The target is an Abi family protein from Pseudomonadota.

Target sequence: MTSTKLPELDASSLSHVVATLTRPRLSKYLRVTRNNAQQALRLYVLNTKVSAAVMTDLHYIEVALRNKFDRELAAKFGHEWFKDAGFLALVDGRSHAILLKAQKDAAKHWPKGKALPSGKVIAELTFGFWLQLTDSKLEHKLWVPCLHKAFAPRKAPKRAIFNQQLEKLRQLRNRVAHHEPIFHLDLLDAHHRIFEVGQLLCPTTARVMDQTSTVQRQVMGLTKYCKRRGL

Starting nanobody: QVQLQESGGGLVQPGGSLRLSCAASGSTISDYTMGWYRQAPGKQREQVATINVVGFSEYADSVKGRFTISRDNAKNTVYLQMNSLKPEDTAVYYCNAKLFPSPSRVYESWGQGTQVTVSS

In silico complex, binder last:
Amino acid sequence: MTSTKLPELDASSLSHVVATLTRPRLSKYLRVTRNNAQQALRLYVLNTKVSAAVMTDLHYIEVALRNKFDRELAAKFGHEWFKDAGFLALVDGRSHAILLKAQKDAAKHWPKGKALPSGKVIAELTFGFWLQLTDSKLEHKLWVPCLHKAFAPRKAPKRAIFNQQLEKLRQLRNRVAHHEPIFHLDLLDAHHRIFEVGQLLCPTTARVMDQTSTVQRQVMGLTKYCKRRGL
Amino acid sequence: QVQLQESGGGLVQPGGSLRLSCAASGSTISDYTMGWYRQAPGKQREQVATINVVGFSEYADSVKGRFTISRDNAKNTVYLQMNSLKPEDTAVYYCNAKLFPSPSRVYESWGQGTQVTVSS
């Protein structure tokens, strides 16, 4: 059932790995394990496993959010909504700069002389861009007239609640992307939140996530390890 | 489902201490994420502290360094040690238990609450 194999290194090998990963990167793990480098390395490995599992599930959320919001923006402002004057009037100069950069970056990888598909531009926009479209300042300008339709035919969540859920997922995603520790967080609650957001965006995609996710298994392995070591 | 009963609330002067207890029955709490929440009159219920199944805790910024959550799985009880109490800590304190059998399912239980009043 649990298949995570944990390293067991002699003192010399352990010293080399600690030197490579560095004590600053290992600091949280060393503190929790009271400077036991072997236990700190094992906890580090378990953290990497659960982080990879979380990032895999978050991938579905990022793609679903992007495509659902792109569809609604395209319906209201056209397939190149990121150039549309009506849309640009709703968002600030930071958003303008992000959209210009996305267009330049997409064009860099596209053959000259061929029309750049809007999908290539959309693909350059990060999770944070889509999240900011749910900001309170855009509730009456964008959520009410447009983005809430992304959830149809199901009832849309309240904008503020959905924004809070996405912000928590962005924070988690950022910790994972920067290789920061997550082992100390309430990972089962975080996993439930990922599923809830997935369910709101696309119930069928959420079912695929539920069937394929390894987060719960990795959290169980982490929990078992920590309980055995009195951490 | 688990049933939760808080105790240990009361009236205390600023700077004082209280220890809240949350006794669980109906199920063991060893697989539950346990927490303390509080609600002052006219305000939304807010998270104060949580402790996961491993024993790692998280705290609201307003209580860090003053409050400590702990769990005793053998006694099926969760505690909140509250030190250096301030008038703004005045609220009804609620125990919470969450079990996640799968990502799609959560079983959540709340106690009835215990009043904490901090006044001179």
């Amino acid at each position: 059932m649990t298949s995570t194999k944990l390293p067991e290194l002699d003192a010399s090998s352990l010293s080399h790995v600690v030197a490579t990963l560095t004590r600053p990167r290992l600091s949280k793990y060393l503190r929790v394990t009271r400077n036991n480098a072997q236990q700190a390395l094992r906890l580090y490995v378990l953290n990497t496993k659960v982080s990879a599992a979380v990032m895999t599930d978050l991938h579905y959320i990022e793609v679903a959010l992007r495509n659902k919001f792109d569809r609604e923006l395209a319906a209201k402002f056209g397939h190149e909504w990121f150039k549309d004057a009506g849309f640009l009037a709703l968002v600030d100069g930071r958003s303008h700069a992000i959209l210009l950069k996305a267009q330049k970056d997409a064009a860099k990888h596209w053959p000259k002389g061929k029309a750049l598909p809007s999908g290539k531009v959309i693909a350059e926009l990060t999770f944070g861009f889509w999240l900011q479209l749910t900001d309170s300042k855009l509730e009456h300008k964008l959520w009410v007239p447009c983005l809430h339709k992304a959830f149809a035919p199901r009832k849309a969540p309240k904008r503020a609640i959905f924004n809070q859920q996405l912000e928590k997922l962005r924070q988690l995603r950022n910790r994972v992307a920067h290789h920061e520790p997550i082992f100390h967080l309430d990972l089962l609650d975080a996993h439930h939140r990922i599923f809830e957001v997935g369910q709101l965006l696309c119930p069928t995609t959420a079912r695929v996530m539920d069937q394929t996710s390894t987060v719960q298994r990795q959290v169980m392995g982490l929990t078992k390890y920590c309980k055995r070591r009195g951490l | 489902q688990v049933q939760l009963q808080e105790s240990g609330g009361g009236l205390v002067q600023p700077g004082g201490s209280l220890r809240l207890s949350c006794a669980a029955s109906g199920s063991t709490i060893s697989d539950y994420t346990m927490g303390w929440y509080r609600q002052a009159p006219g305000k939304q219920r807010e998270q104060v502290a949580t402790i996961n199944v491993v024993g790692f805790s998280e705290y609201a910024d307003s209580v860090k360094g003053r409050f400590t959550i702990s769990r005793d799985n053998a006694k099926n009880t969760v505690y909140l040690q509250m030190n250096s109490l301030k008038p703004e800590d005045t609220a009804v304190y609620y125990c919470n238990a969450k079990l996640f059998p799968s990502p799609s399912r959560v079983y959540e239980s709340w106690g009835q609450g215990t009043q904490v009043t901090v006044s001179s």

All the complexes described here are computer models, and the binding outcomes are predicted from them rather than measured.

With the starting nanobody as the reference, what does the CDR3 mutation V106Q do?

Result: It is predicted to strongly destabilize the complex. Val106 rests against the target's His192, and with glutamine there, no reliable binding arrangement emerges. A longer, polar side chain probably cannot reproduce valine's compact fit.

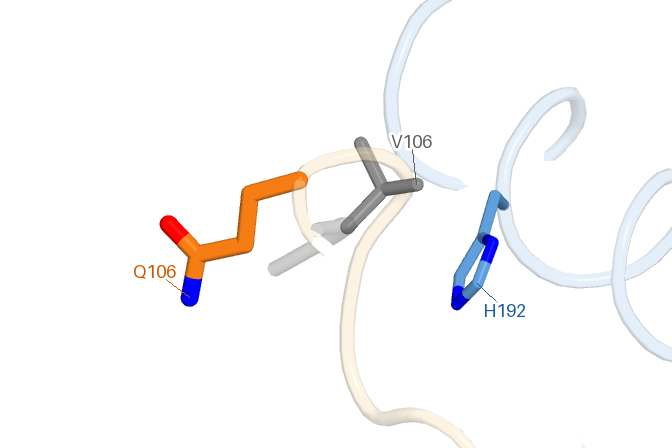
V106Q beside target His192, with the old side chain in gray, the new one in orange and the target in blue. Only one of the repeated predictions is pictured each time, with dashes for its possible hydrogen bonds; the discussion ignores those that don't recur across predictions.

What about P103G, in the same loop?

Result: Predicted stability is essentially unchanged, and the reference stays. Glycine gives up proline's packing against target His191 and Phe195 but keeps the backbone hydrogen bond to His192, which suggests that the ring is dispensable.

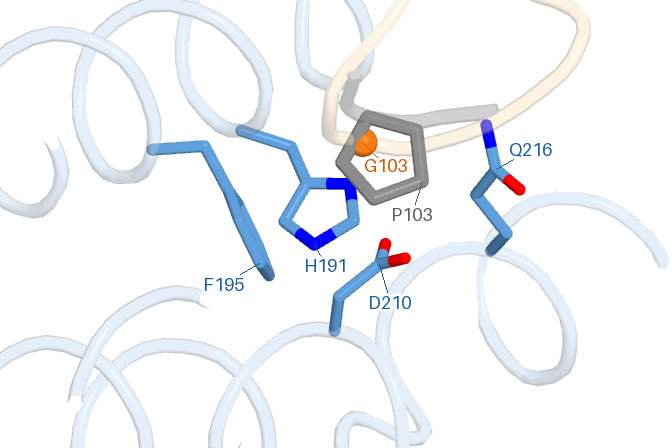
P103G with target His191, Phe195, Asp210 and Gln216.

How does a candidate fare with T33N in CDR1 and F56M in CDR2?

Result: The pair is predicted to destabilize the complex severely, and the nanobody cannot be placed with confidence. Thr33 only grazes target Asp186, whereas Phe56 nestles among target Val32, Phe183, His184 and Cys226, making its loss the likelier cause.

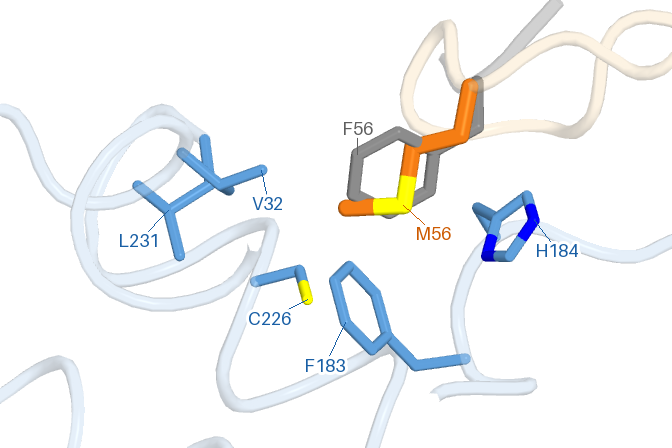
F56M with target Val32, Phe183, His184, Cys226 and Leu231.

And F56M alone?

Result: Strong destabilization is again predicted, with no dependable model of the complex, so this mutation is enough to do the damage. Methionine is hydrophobic, but its flexible chain seems a poor substitute for a flat ring against target Phe183 and His184.

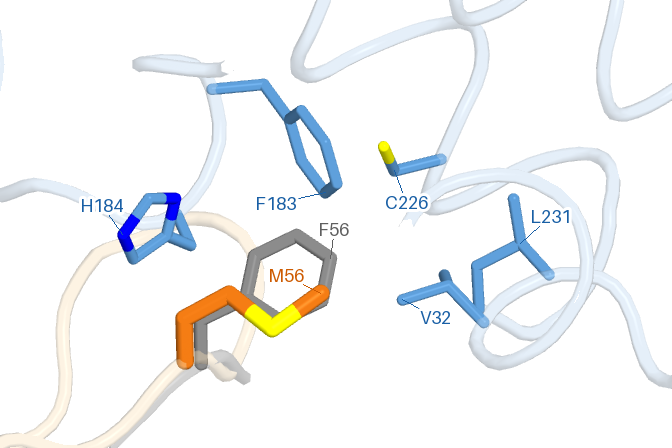
The single mutation F56M amid target Val32, Phe183, His184, Cys226 and Leu231.

What happens when F100Y adds a hydroxyl to CDR3?

Result: This is predicted to stabilize the complex, and the candidate becomes the reference. Tyr100 preserves the ring's packing against target Leu188, Asp189 and His192. A backbone hydrogen bond to target Gln216 drops out of this model, but a new hydrogen bond to Asp189 plausibly explains the gain, since a hydroxyl is a good donor to a carboxylate.

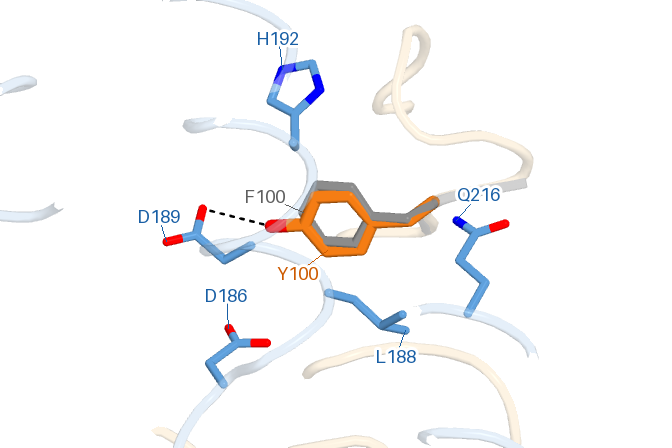
F100Y with target Asp186, Leu188, Asp189, His192 and Gln216.

What follows from combining F56W with R105T in CDR3?

Result: Together they are predicted to destabilize the complex. Trp56 retains contact with target Val32, Phe183 and His184 and also reaches Leu231, while binder position 105 only brushes target His192 either way. Nearby, the binder's Glu58 gains contacts, but Asn52 loses its hydrogen bond to target His184, and Val53 and Val54 part from target Leu188 and Leu222, respectively. The larger ring may be displacing CDR2.

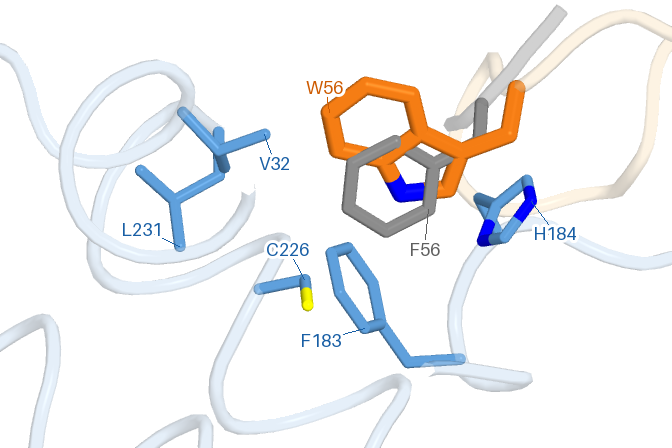
F56W with target Val32, Phe183, His184, Cys226 and Leu231.

What if F56S accompanies the reversal Y100F?

Result: A large destabilization is predicted, with no trustworthy placement of the nanobody. Serine is too small to cover the target patch around Val32 and Phe183, and Phe100 lacks the hydroxyl for target Asp189. Because the starting nanobody is modelled in a complex with Phe100, suspicion falls mainly on the serine.

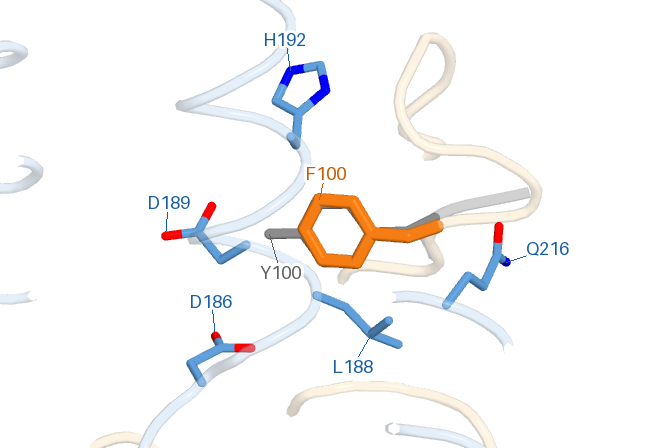
Y100F with target Asp186, Leu188, Asp189, His192 and Gln216.

How does the complex respond to V106G in CDR3?

Result: The mutation is predicted to destabilize it greatly. Glycine loses valine's hold on target His192, and the binder's Val53, Val54 and Pro103 also shed packing. Gains elsewhere, including a salt bridge from binder Lys98 to target Asp189, do not compensate. Taken with V106Q, this suggests that a compact hydrophobic side chain helps seat the loop.

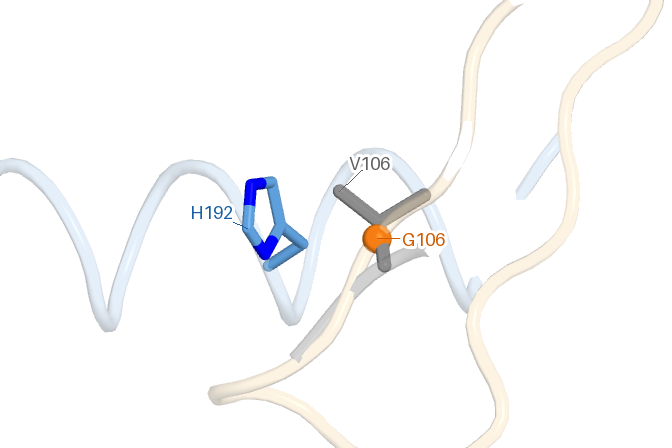
V106G beside target His192.

What comes of N52E in CDR2 together with R105H?

Result: This candidate is predicted to sharply destabilize the complex. Asn52 hydrogen-bonds to the backbone of target His184 and Leu185. Glu52 bonds to the backbone of target Asp186 instead, bringing negative charges close together, where they probably repel. His105 has no lasting target contact, and the binder's Val53 and Val54 lose some packing.

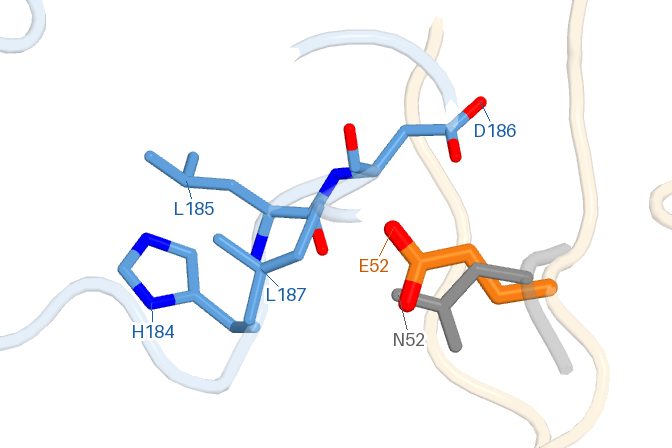
N52E with target His184, Leu185, Asp186 and Leu187.

And the opposite charge, N52K, paired with R105V?

Result: Destabilization is predicted here too, though less severe. Lys52 lies against target Leu185 and Asp186 but forms neither a salt bridge nor asparagine's hydrogen bonds, and Val105 loses arginine's faint touch on target His192. A positive charge near an aspartate is apparently not enough.

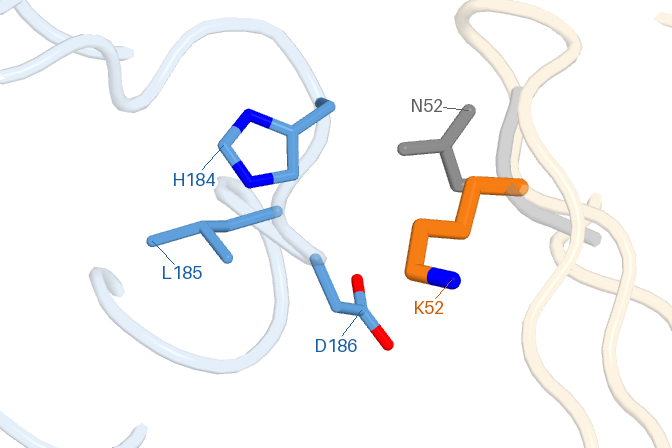
N52K with target His184, Leu185 and Asp186.

What do N52T and P103G do together?

Result: They are predicted to stabilize the complex, and both join Tyr100 in the reference. Thr52 keeps the packing against target Asp186 without asparagine's hydrogen bonds. Gly103 sheds proline's packing but stays bonded through its backbone to target His192, while the binder's Ser104 gains a hydrogen bond to target Asp210. P103G was neutral in an earlier background, so the benefit may come from threonine or from the combination.

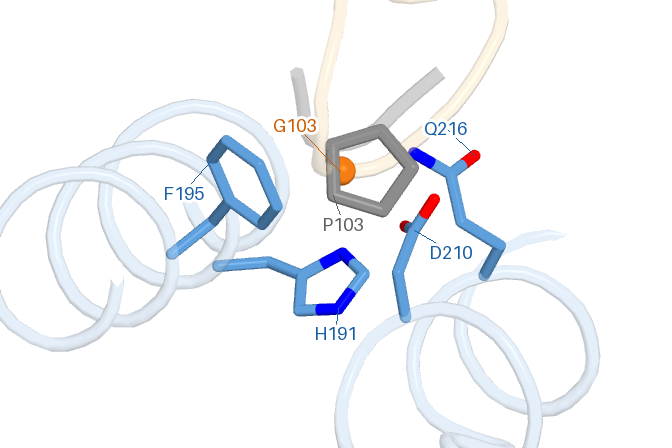
P103G among target His191, Phe195, Asp210 and Gln216.

Against this reference, what is the effect of F56G?

Result: The prediction is a heavily destabilized complex. Of the ring's contacts with target Val32, Phe183, His184 and Cys226, only a glancing one with His184 remains. A new salt bridge between binder Asp31 and target Lys227 appears unable to make up for the uncovered patch.

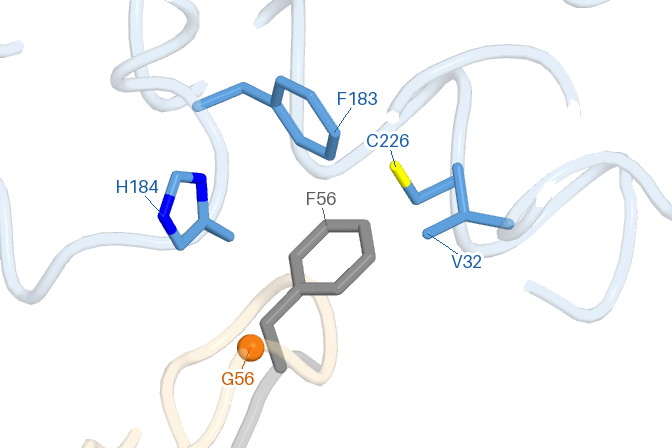
F56G with target Val32, Phe183, His184 and Cys226.

What if V54A shortens a CDR2 side chain while S104R lengthens one in CDR3?

Result: The combination is predicted to stabilize the complex and becomes the reference. Ala54 lets go of target Leu222 but still touches Thr223 and Cys226, and the binder's Val53 now reaches Thr223 too. Arg104 keeps serine's contact with target Phe195 and replaces its hydrogen bond to Asp210 with a salt bridge. That charge pairing is an attractive explanation, although neither mutation is tested alone.

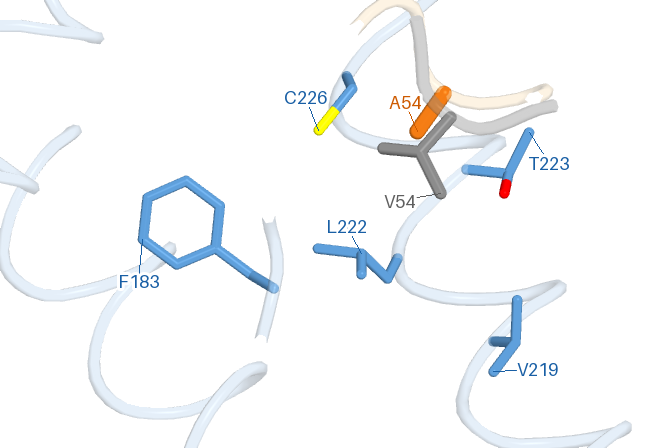
V54A with target Phe183, Val219, Leu222, Thr223 and Cys226.

How does G103N, which gives that CDR3 position a side chain again, turn out?

Result: It is predicted to destabilize the complex. Asn103 keeps the backbone bond to target His192, adds hydrogen bonds to His191 and Asp210, and leans on Phe195. These richer contacts do not explain the outcome.

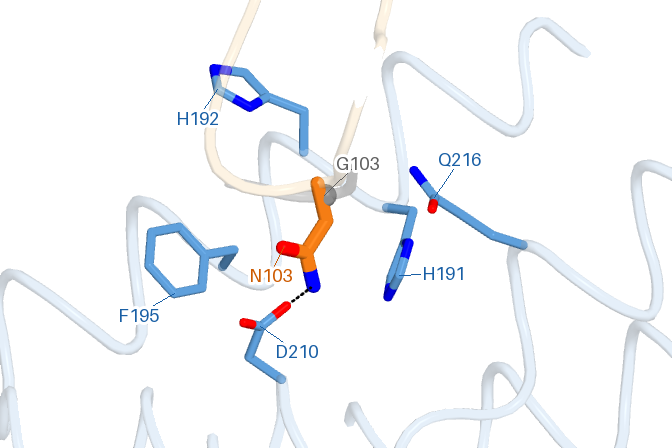
G103N with target His191, His192, Phe195, Asp210 and Gln216.

What about a candidate carrying F56Y and Y100D?

Result: These mutations are predicted to strongly destabilize the complex, leaving no credible bound arrangement. Asp100 removes the ring that covers target Leu188 and His192 and would set a negative charge beside Asp189. That seems unfavorable, but the effect of the added hydroxyl on Tyr56 cannot be separated out.

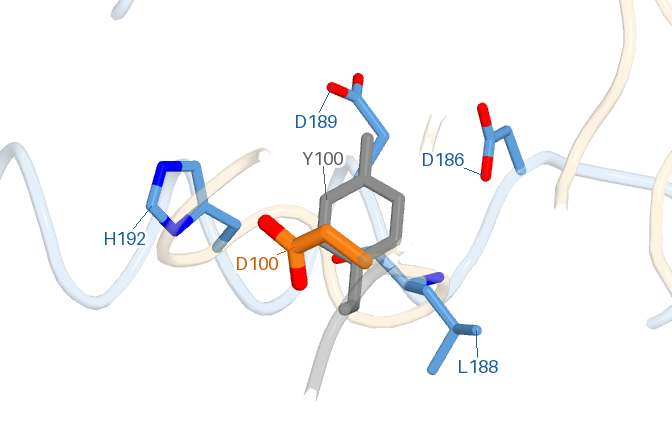
Y100D, laid onto the earlier design's pose, with target Asp186, Leu188, Asp189 and His192.

Where do A54N and R105Q lead?

Result: The pair destabilizes the complex in the prediction. Asn54 maintains packing against target Thr223 and Cys226 and adds a hydrogen bond to Thr223, while Gln105, like arginine, hardly meets target His192. Binder Asp31 also gains a salt bridge to target Lys227, so the contacts offer no clear reason for the decline.

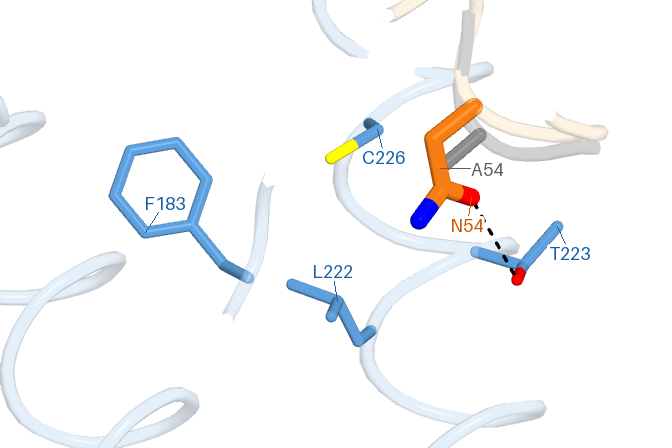
A54N with target Phe183, Leu222, Thr223 and Cys226.

What happens with Y100P and R105G, both in CDR3?

Result: They are predicted to destabilize the complex severely, and the nanobody's position becomes uncertain. Proline cannot supply tyrosine's aromatic surface or its hydrogen bond to target Asp189. Arg105 has little target contact to lose, although introducing proline and glycine together could reshape the loop.

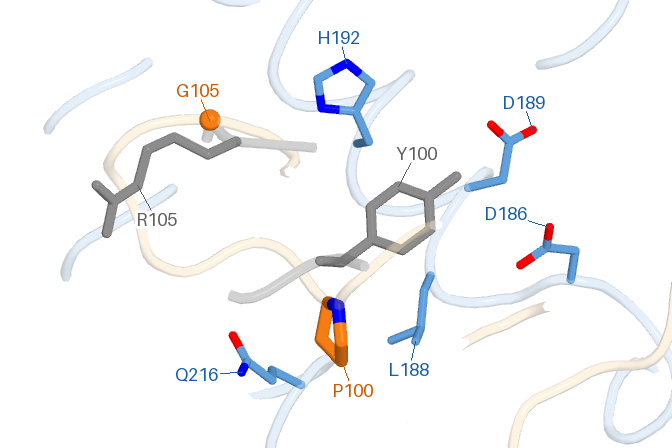
Y100P and R105G with target Asp186, Leu188, Asp189, His192 and Gln216.

The best candidate overall carries N52T, V54A, F100Y, P103G and S104R. Its interface is modelled with confidence, and its complex is predicted to be far more stable than the starting one.

Final nanobody: QVQLQESGGGLVQPGGSLRLSCAASGSTISDYTMGWYRQAPGKQREQVATITVAGFSEYADSVKGRFTISRDNAKNTVYLQMNSLKPEDTAVYYCNAKLYPSGRRVYESWGQGTQVTVSS

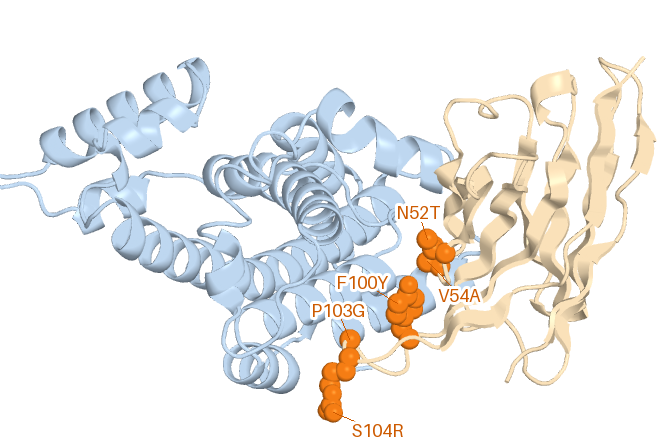
The whole final complex, with the target in pale blue, the binder in pale orange and the side chains that differ from the start as orange spheres.

What, then, does this target want from a binder? The predictions favor an interface carried by Phe56, Tyr100 and Val106. Phenylalanine suits the patch formed by target Val32, Phe183, His184 and Cys226. Tyrosine covers target Leu188 and His192 while hydrogen-bonding to Asp189, and valine supplies compact packing against His192.

Around these anchors, the predictions favor small side chains: threonine at binder position 52 beside target Asp186, alanine at 54 against target Thr223 and Cys226, and glycine at 103, whose backbone bonds to target His192. They also favor arginine at 104, facing target Asp210. The gains for these choices come from paired mutations, so their individual worth is less certain.

The predictions argue against replacing Phe56, removing the aromatic ring at 100, or putting glycine or glutamine at 106, and probably against acidic side chains near target Asp186 and Asp189. Nor do they reward hydrogen bonds for their own sake: candidates with asparagine at binder position 54 or 103 gain such bonds and still form less stable modelled complexes.